# Reading a minibinder interface, one mutant at a time

The target, an ANTAR domain-containing protein from Mesorhizobium: MDESPDPTPFPPPIITQEAQERWASLPGDRHLQIALKREDLDHLFLSIRECIIGQGDLANTVQALSHGNTEAAQKFFDAAQLHQRNAIEQIDRLVLHAMTTATPV

The starting minibinder, 93 residues long: DDDFFDDDDDDDDDDDDDRLRKLAKKVLKKLKNNFRTTEKPVDKAMKAFEEASKNDDDDEAIEEALEYLLELVDSFIKQFDSNEKLVRKLMKR

The predicted pose of the binder on its target:
């Protein structure tokens, strides 16, 4: 509540403290129902695509290094990390939706 | 395939290039193997989800397909994290 364990300027997490507290308040011994819209599922498809592109850019990084091209390698590595971050953000948005909309049944 | 027969001795006498080439080849082999093993599960997951969303309003089938896709994404994220660490070692000198 009054905790600030993150004094560093990291990107703020997509999954908010409020969502985590709501999630923790749900009964652990009941089934939960989550309503999904098509756009919520697009997060999943986009995450898969970003993962694939990111791994390809890791391979491009290594290939550039094997040819002695460190400038291209750095660009591919940065791109790989961006795609990985995007993939995680898409999943976190889906998780956020689940945490904020789940209801016990 | 032997990097050794691609002959780090014929052209240049550079130990850093040979070590980098061997490590890069090892990491590329790992990445290529990861890519080969992801294509079929991705296709299966997408087809299962498409079938579940088209056939009827069976929420359980849709949820099972979603769970499978989420497990697949989690596996990809963990693979990336492992592979990123290897590539980061290659980039440090």
């Amino acid at each position: 509540m009054d905790e600030s364990p993150d004094p560093t300027p990291f990107p703020p997490p997509i999954i908010t403290q409020e969502a985590q507290e709501r999630w923790a308040s749900l009964p652990g011994d009941r089934h939960l129902q989550i309503a999904l819209k098509r756009e919520d599922l697009d997060h999943l498809f986009l995450s898969i695509r970003e993962c694939i592109i990111g791994q390809g850019d890791l391979a491009n990084t290594v290939q550039a290094l094997s040819h002695g091209n460190t400038e291209a390698a750095q660009k591919f590595f940065d791109a790989a990390q961006l795609h990985q971050r995007n993939a995680i953000e898409q999943i976190d948005r889906l998780v956020l939706h689940a945490m904020t909309t789940a209801t016990p049944v | 395939d032997d990097d050794f027969f691609d002959d780090d001795d014929d052209d240049d006498d550079d130990d850093d290039d040979d070590r980098l080439r061997k490590l890069a080849k090892k990491v590329l082999k790992k990445l290529k193997n990861n890519f080969r093993t992801t294509e079929k599960p991705v296709d299966k997951a997408m087809k299962a989800f498409e079938e579940a969303s088209k056939n009827d309003d069976d929420d359980e089938a849709i949820e099972e397909a979603l769970e499978y896709l989420l497990e697949l994404v989690d596996s990809f994220i963990k693979q990336f994290d492992s592979n990123e660490k290897l590539v980061r070692k290659l980039m440090k000198r």

The site is largely helical and hydrophobic. Two binder helices cover it, reaching from the target's L41, L44 and F45, past C51 and Q55, to L58, V62 and F77. All structures and binding effects here, however believable, are computed and not measured.

Each mutant is compared with the parent sequence, the best design up to that point. Changes always refer to the binder.

## 1. L28→F + R88→K

Binder L28, in helix 1, touches target A59 and V62, while R88, in helix 2, leans on target F77. Is this pair a gain, a loss or neutral for binding?

Prediction: Neutral, so the parent stays. F28 meets target V62 and Q63, and K88 still lies against F77. The ring seems to trade one contact for another, while lysine, like arginine, offers a long aliphatic stem.

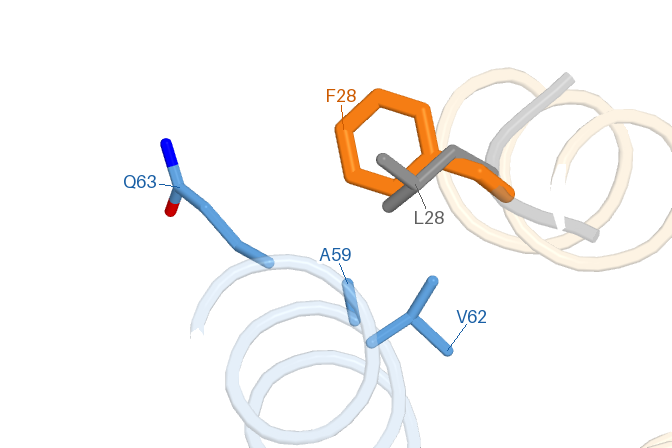
L28→F beside target A59, V62 and Q63, with the old side chain gray, the new one orange and target residues blue. Throughout, dashed lines are the polar contacts of just the one model drawn; only those that persist from model to model count as bonds in the text.

## 2. F80→L + V87→A

In helix 2, F80 sits among target G54, Q55, L58, A80 and Q84, and V87 among target L58, T61, V62 and F77. In which direction do these changes push binding?

Prediction: Sharply downward, and both are dropped. The mutant cannot be placed reliably on the target. Shrinking two well-surrounded side chains probably leaves gaps, though neither change can be blamed alone.

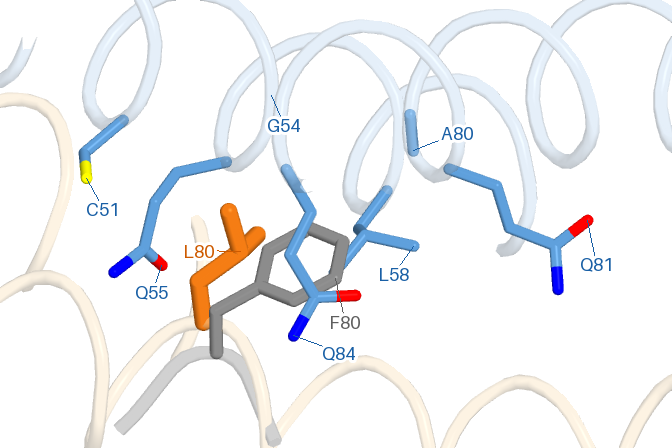
F80→L with target G54, Q55, L58, A80 and Q84.

## 3. L70→V

Binder L70, in helix 2, rests against target L44. Were it valine, how would the binder fare?

Prediction: Likely on par with the parent, which stays. V70 still reaches target L44, and binder F35 and V42 pick up target I52 and I48. A smaller hydrophobic group apparently suffices here.

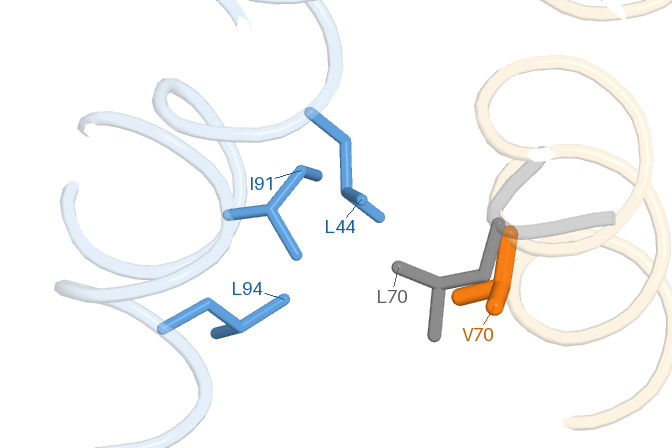
L70→V near target L44, I91 and L94.

## 4. F80→M

The ring of binder F80 lies between target G54, Q55, L58, A80 and Q84. Is methionine here a gain, a loss or neutral?

Prediction: Neutral, and phenylalanine stays. M80 reaches the same target residues. Its long, flexible chain can probably fill much the same space, so aromaticity appears dispensable.

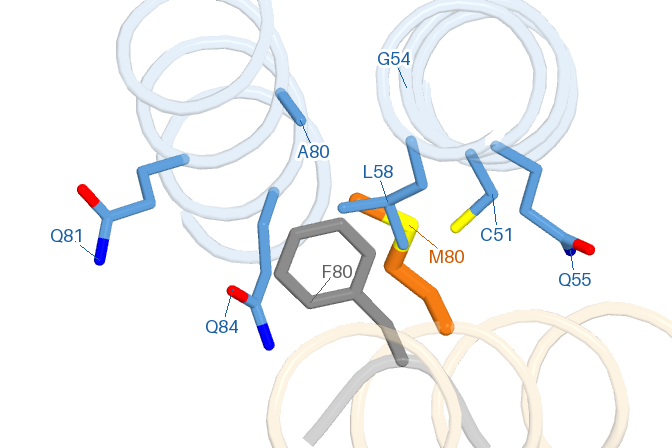
M80 and F80, compared for F80→M, among target G54, Q55, L58, A80 and Q84.

## 5. L70→Y + M91→H

Binder L70 touches target L44, while M91, near the end of helix 2, nestles among target T61, L65, Q74 and F77. Which way does this pair move binding?

Prediction: Far downward, so neither is kept. No trustworthy bound arrangement emerges. A rigid, polar histidine may suit methionine's mostly nonpolar niche poorly, but the tyrosine could also contribute.

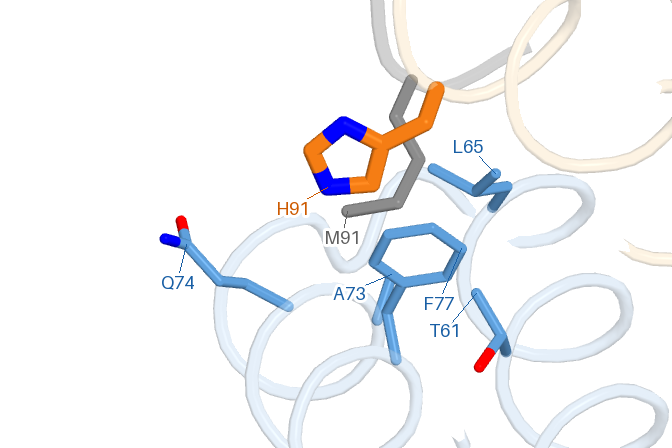
M91→H beside target T61, L65, Q74 and F77.

## 6. L31→G + L70→W

Binder L31, in helix 1, covers target L58 and A59, and L70 meets target L44. How would a binder carrying both changes compare with the parent?

Prediction: Likely level with it, and the parent stays. G31 loses its hold on the target, whereas W70 spreads across target L44, I91, L94 and V95. The larger ring may offset the missing leucine, or both changes may matter little.

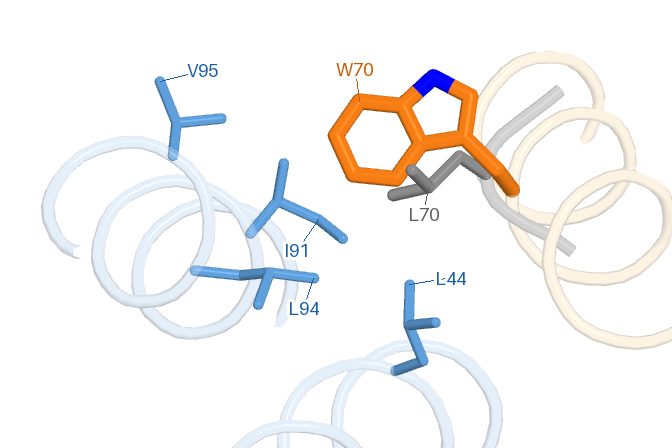
L70→W with target L44, I91, L94 and V95.

## 7. L69→I + N83→L

In helix 2, L69 lies against target L44, and N83 only grazes target Q55 and L58. Gain, loss or neutral?

Prediction: A large loss, and the pair is discarded. The bound position becomes uncertain, leaving no contacts to interpret. Isoleucine's branch near the backbone might fit badly, or removing asparagine's polar group might be costly.

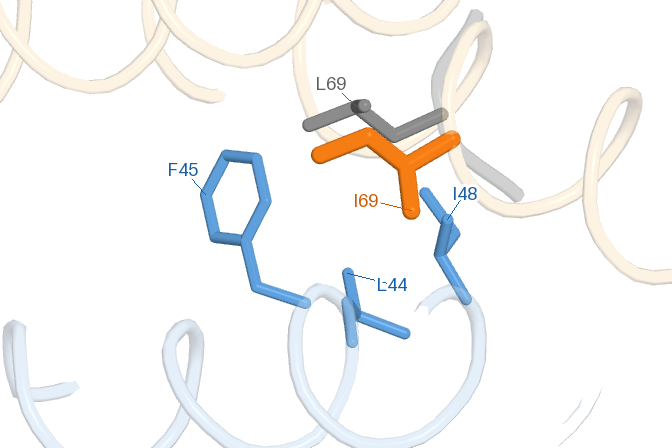
L69→I near target L44, F45 and I48.

## 8. L20→F + N83→Y

Binder L20 makes no lasting contact from helix 1, and N83 skims target Q55 and L58. Where do two aromatic replacements take binding?

Prediction: Nowhere much, so the parent stays. F20 reaches target L65, while Y83 only brushes L58. Both rings probably sit too near the rim to bury much surface.

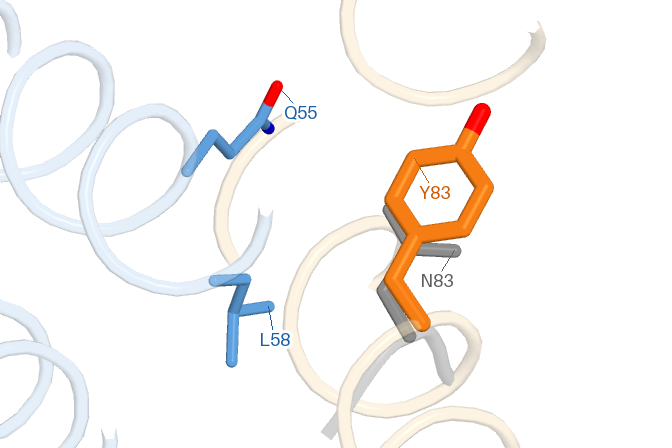
N83→Y beside target Q55 and L58.

## 9. L66→I

Binder L66, in helix 2, contacts target L41. Were it isoleucine, how would the binder fare?

Prediction: Likely better, and this mutant becomes the parent. I66 touches the same target leucine, so the contacts do not explain the gain. Its different branching may simply fit more snugly.

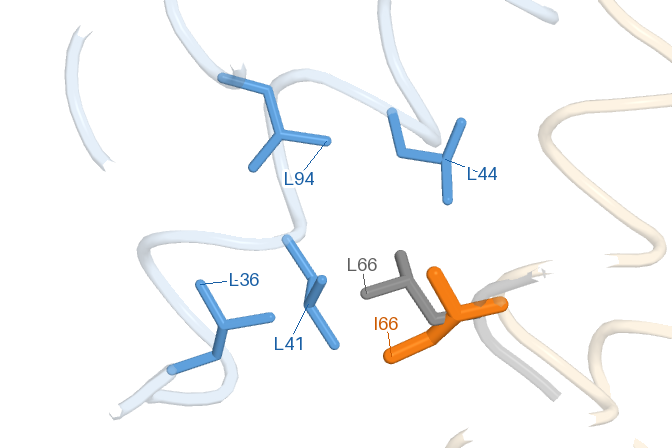
L66→I among target L36, L41, L44 and L94.

## 10. R21→S + F80→W

Binder R21, in helix 1, stays clear of the target, while F80 now touches target G54, L58, A80 and Q84. Should we call this pair a gain, a loss or neutral?

Prediction: A loss, and neither change is kept. S21 also stays clear, W80 adds target Q81, and binder F76 gains target I52 and Q55. Tryptophan may crowd its pocket despite the added contacts, or serine may weaken the binder's helix.

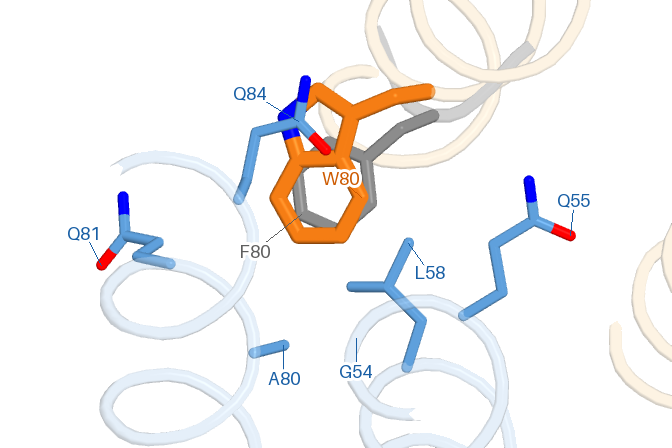
F80→W with target G54, L58, A80, Q81 and Q84.

## 11. I77→L + L90→V

In helix 2, I77 now only brushes target C51, Q84 and I88, and L90 touches target V62. In which direction do these changes push binding?

Prediction: Upward, and both join the parent. L77 settles against target C51 and V90 shifts to target L65, although binder M91 loses target Q74. Better-matched hydrophobic shapes are a plausible reason, with the credit undivided between the two changes.

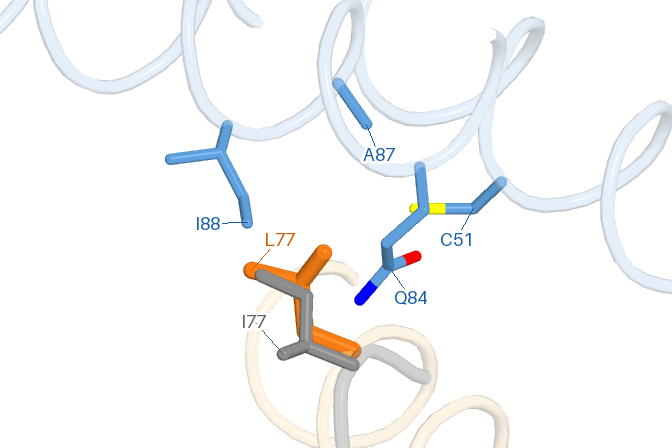
I77→L near target C51, Q84, A87 and I88.

## 12. F35→H

In the current parent, F35 of helix 1 lies over target I52 and G56. How would the binder fare with histidine instead?

Prediction: Likely better, so H35 is carried forward. It keeps both contacts and adds a hydrogen bond to the backbone of target I52. Histidine probably suits this spot because it combines a flat ring with a polar nitrogen.

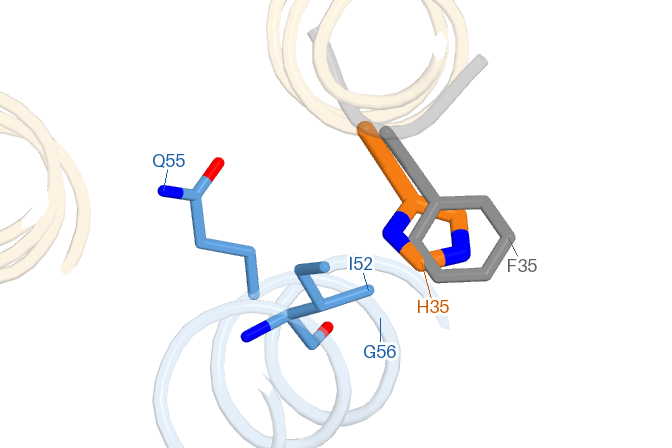
F35→H beside target I52, Q55 and G56.

## 13. L31→I

Binder L31 still covers target L58 and A59. Is swapping it for its isomer a gain, a loss or neutral?

Prediction: A large loss, and leucine stays. I31 keeps both partners, and binder N83 gains a hydrogen bond to target Q55. However, binder H35 loses its backbone hydrogen bond and target G56, and binder L28 loses target Q63.

Glycine was tolerated here alongside W70 in an earlier parent, so lost bulk is an unlikely explanation. Isoleucine's early branch may instead nudge helix 1 out of position.

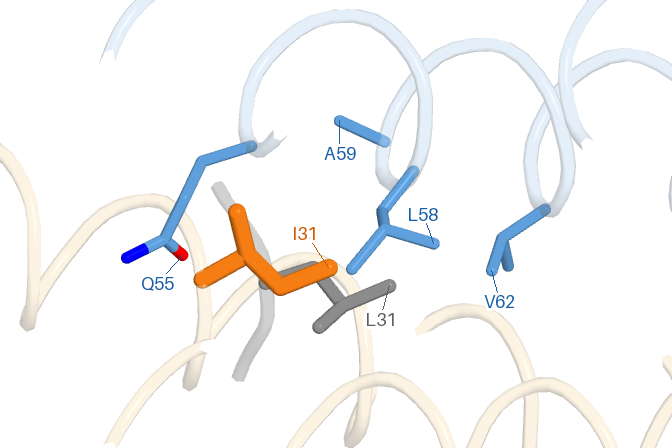
L31→I with target Q55, L58, A59 and V62.

## 14. A45→G + D74→Y

Neither binder A45, in helix 1, nor D74, in helix 2, holds any persistent contact with the target. Which way does this pair move binding?

Prediction: Upward, and both enter the parent. G45 remains out of contact, while Y74 reaches target I91. Replacing a charge with a ring beside a hydrophobic residue plausibly helps, though the glycine's share is unknown.

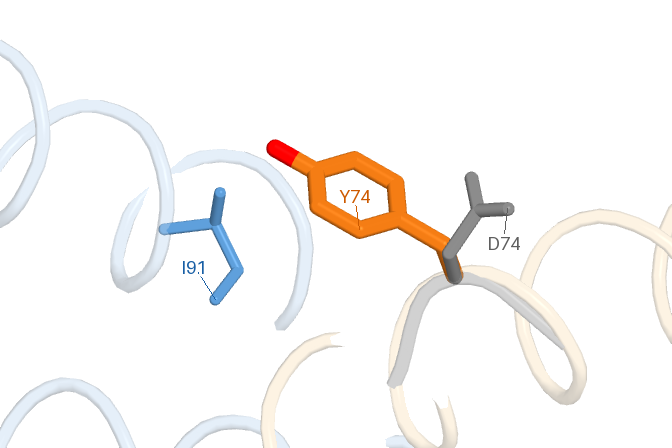
D74→Y next to target I91.

## 15. M46→G + F49→I

In helix 1, M46 touches target F45, and F49 spans target L41 and F45. Were the binder to carry both changes, how would it fare?

Prediction: Likely far worse, so the parent stands. G46 loses contact, I49 retains only target F45, and binder H35 no longer rests on target I52, Q55 and G56. Stripping this hydrophobic cover, perhaps aided by glycine's flexibility, may loosen the helix.

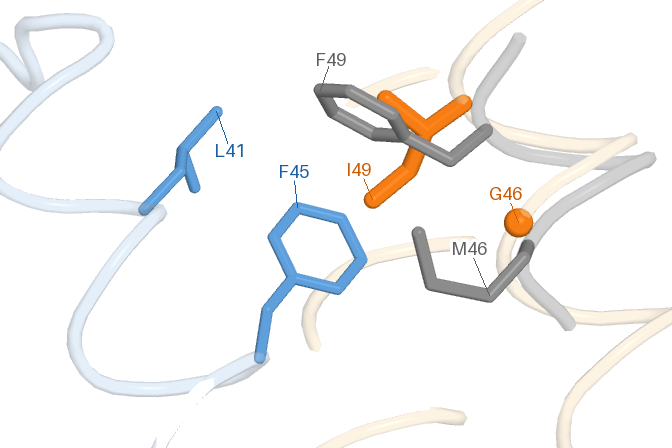
M46→G + F49→I beside target L41 and F45.

## 16. D81→T

Binder D81, in helix 2, makes only glancing contact with target Q84. Gain, loss or neutral for threonine?

Prediction: A large loss, and aspartate stays. T81 grazes the same glutamine, and binder V73 loses target S47. So small a shift in contacts does not account for the result, although the lost charge or new branching could matter.

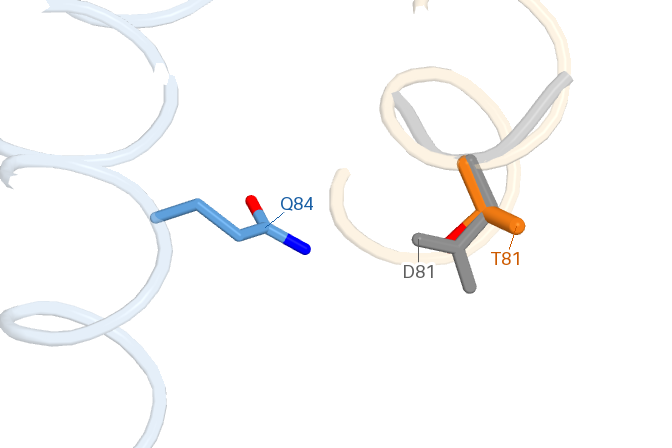
D81→T next to target Q84.

## The resulting design

The best design overall is mutant 14, carrying F35→H + A45→G + L66→I + D74→Y + I77→L + L90→V. It is predicted to bind far better than the start, with a confidently modelled interface.

Its sequence: DDDFFDDDDDDDDDDDDDRLRKLAKKVLKKLKNNHRTTEKPVDKGMKAFEEASKNDDDDEAIEEAIEYLLELVYSFLKQFDSNEKLVRKVMKR

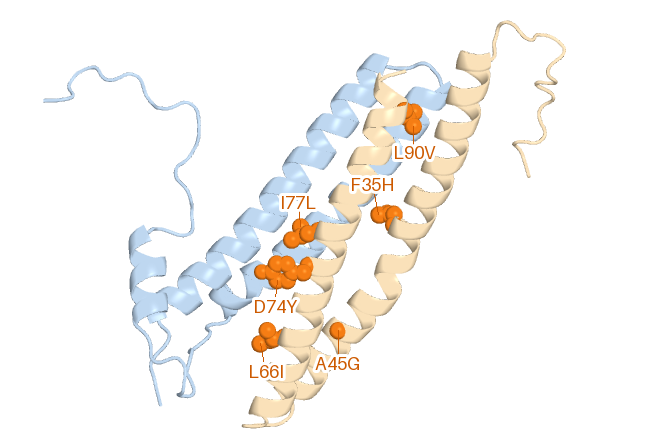
The whole final complex, with the target pale blue, the binder pale orange and side chains that differ from the start as orange spheres.

## What does this target want?

The predictions favor continuous hydrophobic cover from both binder helices. At one end, binder M46, F49 and I66 cover target L41 and F45, while L69, V73, Y74 and L77 follow target L44, I48, I91 and C51. Binder position 70 accepts valine or leucine, and tryptophan in the one pairing tried.

In the middle, binder position 80 suits phenylalanine or methionine, and L31 lies over target L58 and A59. At the far end, binder V87, V90 and M91 meet the patch around target V62, L65 and F77. Polar groups fit where they have partners: binder H35 with the backbone of target I52, Q79 with target Q55, and E84 with target Q81.

The predictions argue against L31→I and D81→T, and against shrinking binder positions 46 and 49, or 80 and 87, together. H91, I69, L83 and W80 are suspect, though each appeared only in a pair. Above all, they favor the right shape over extra contacts: the same leucine-to-isoleucine swap is predicted to help at binder position 66 and to cost heavily at 31.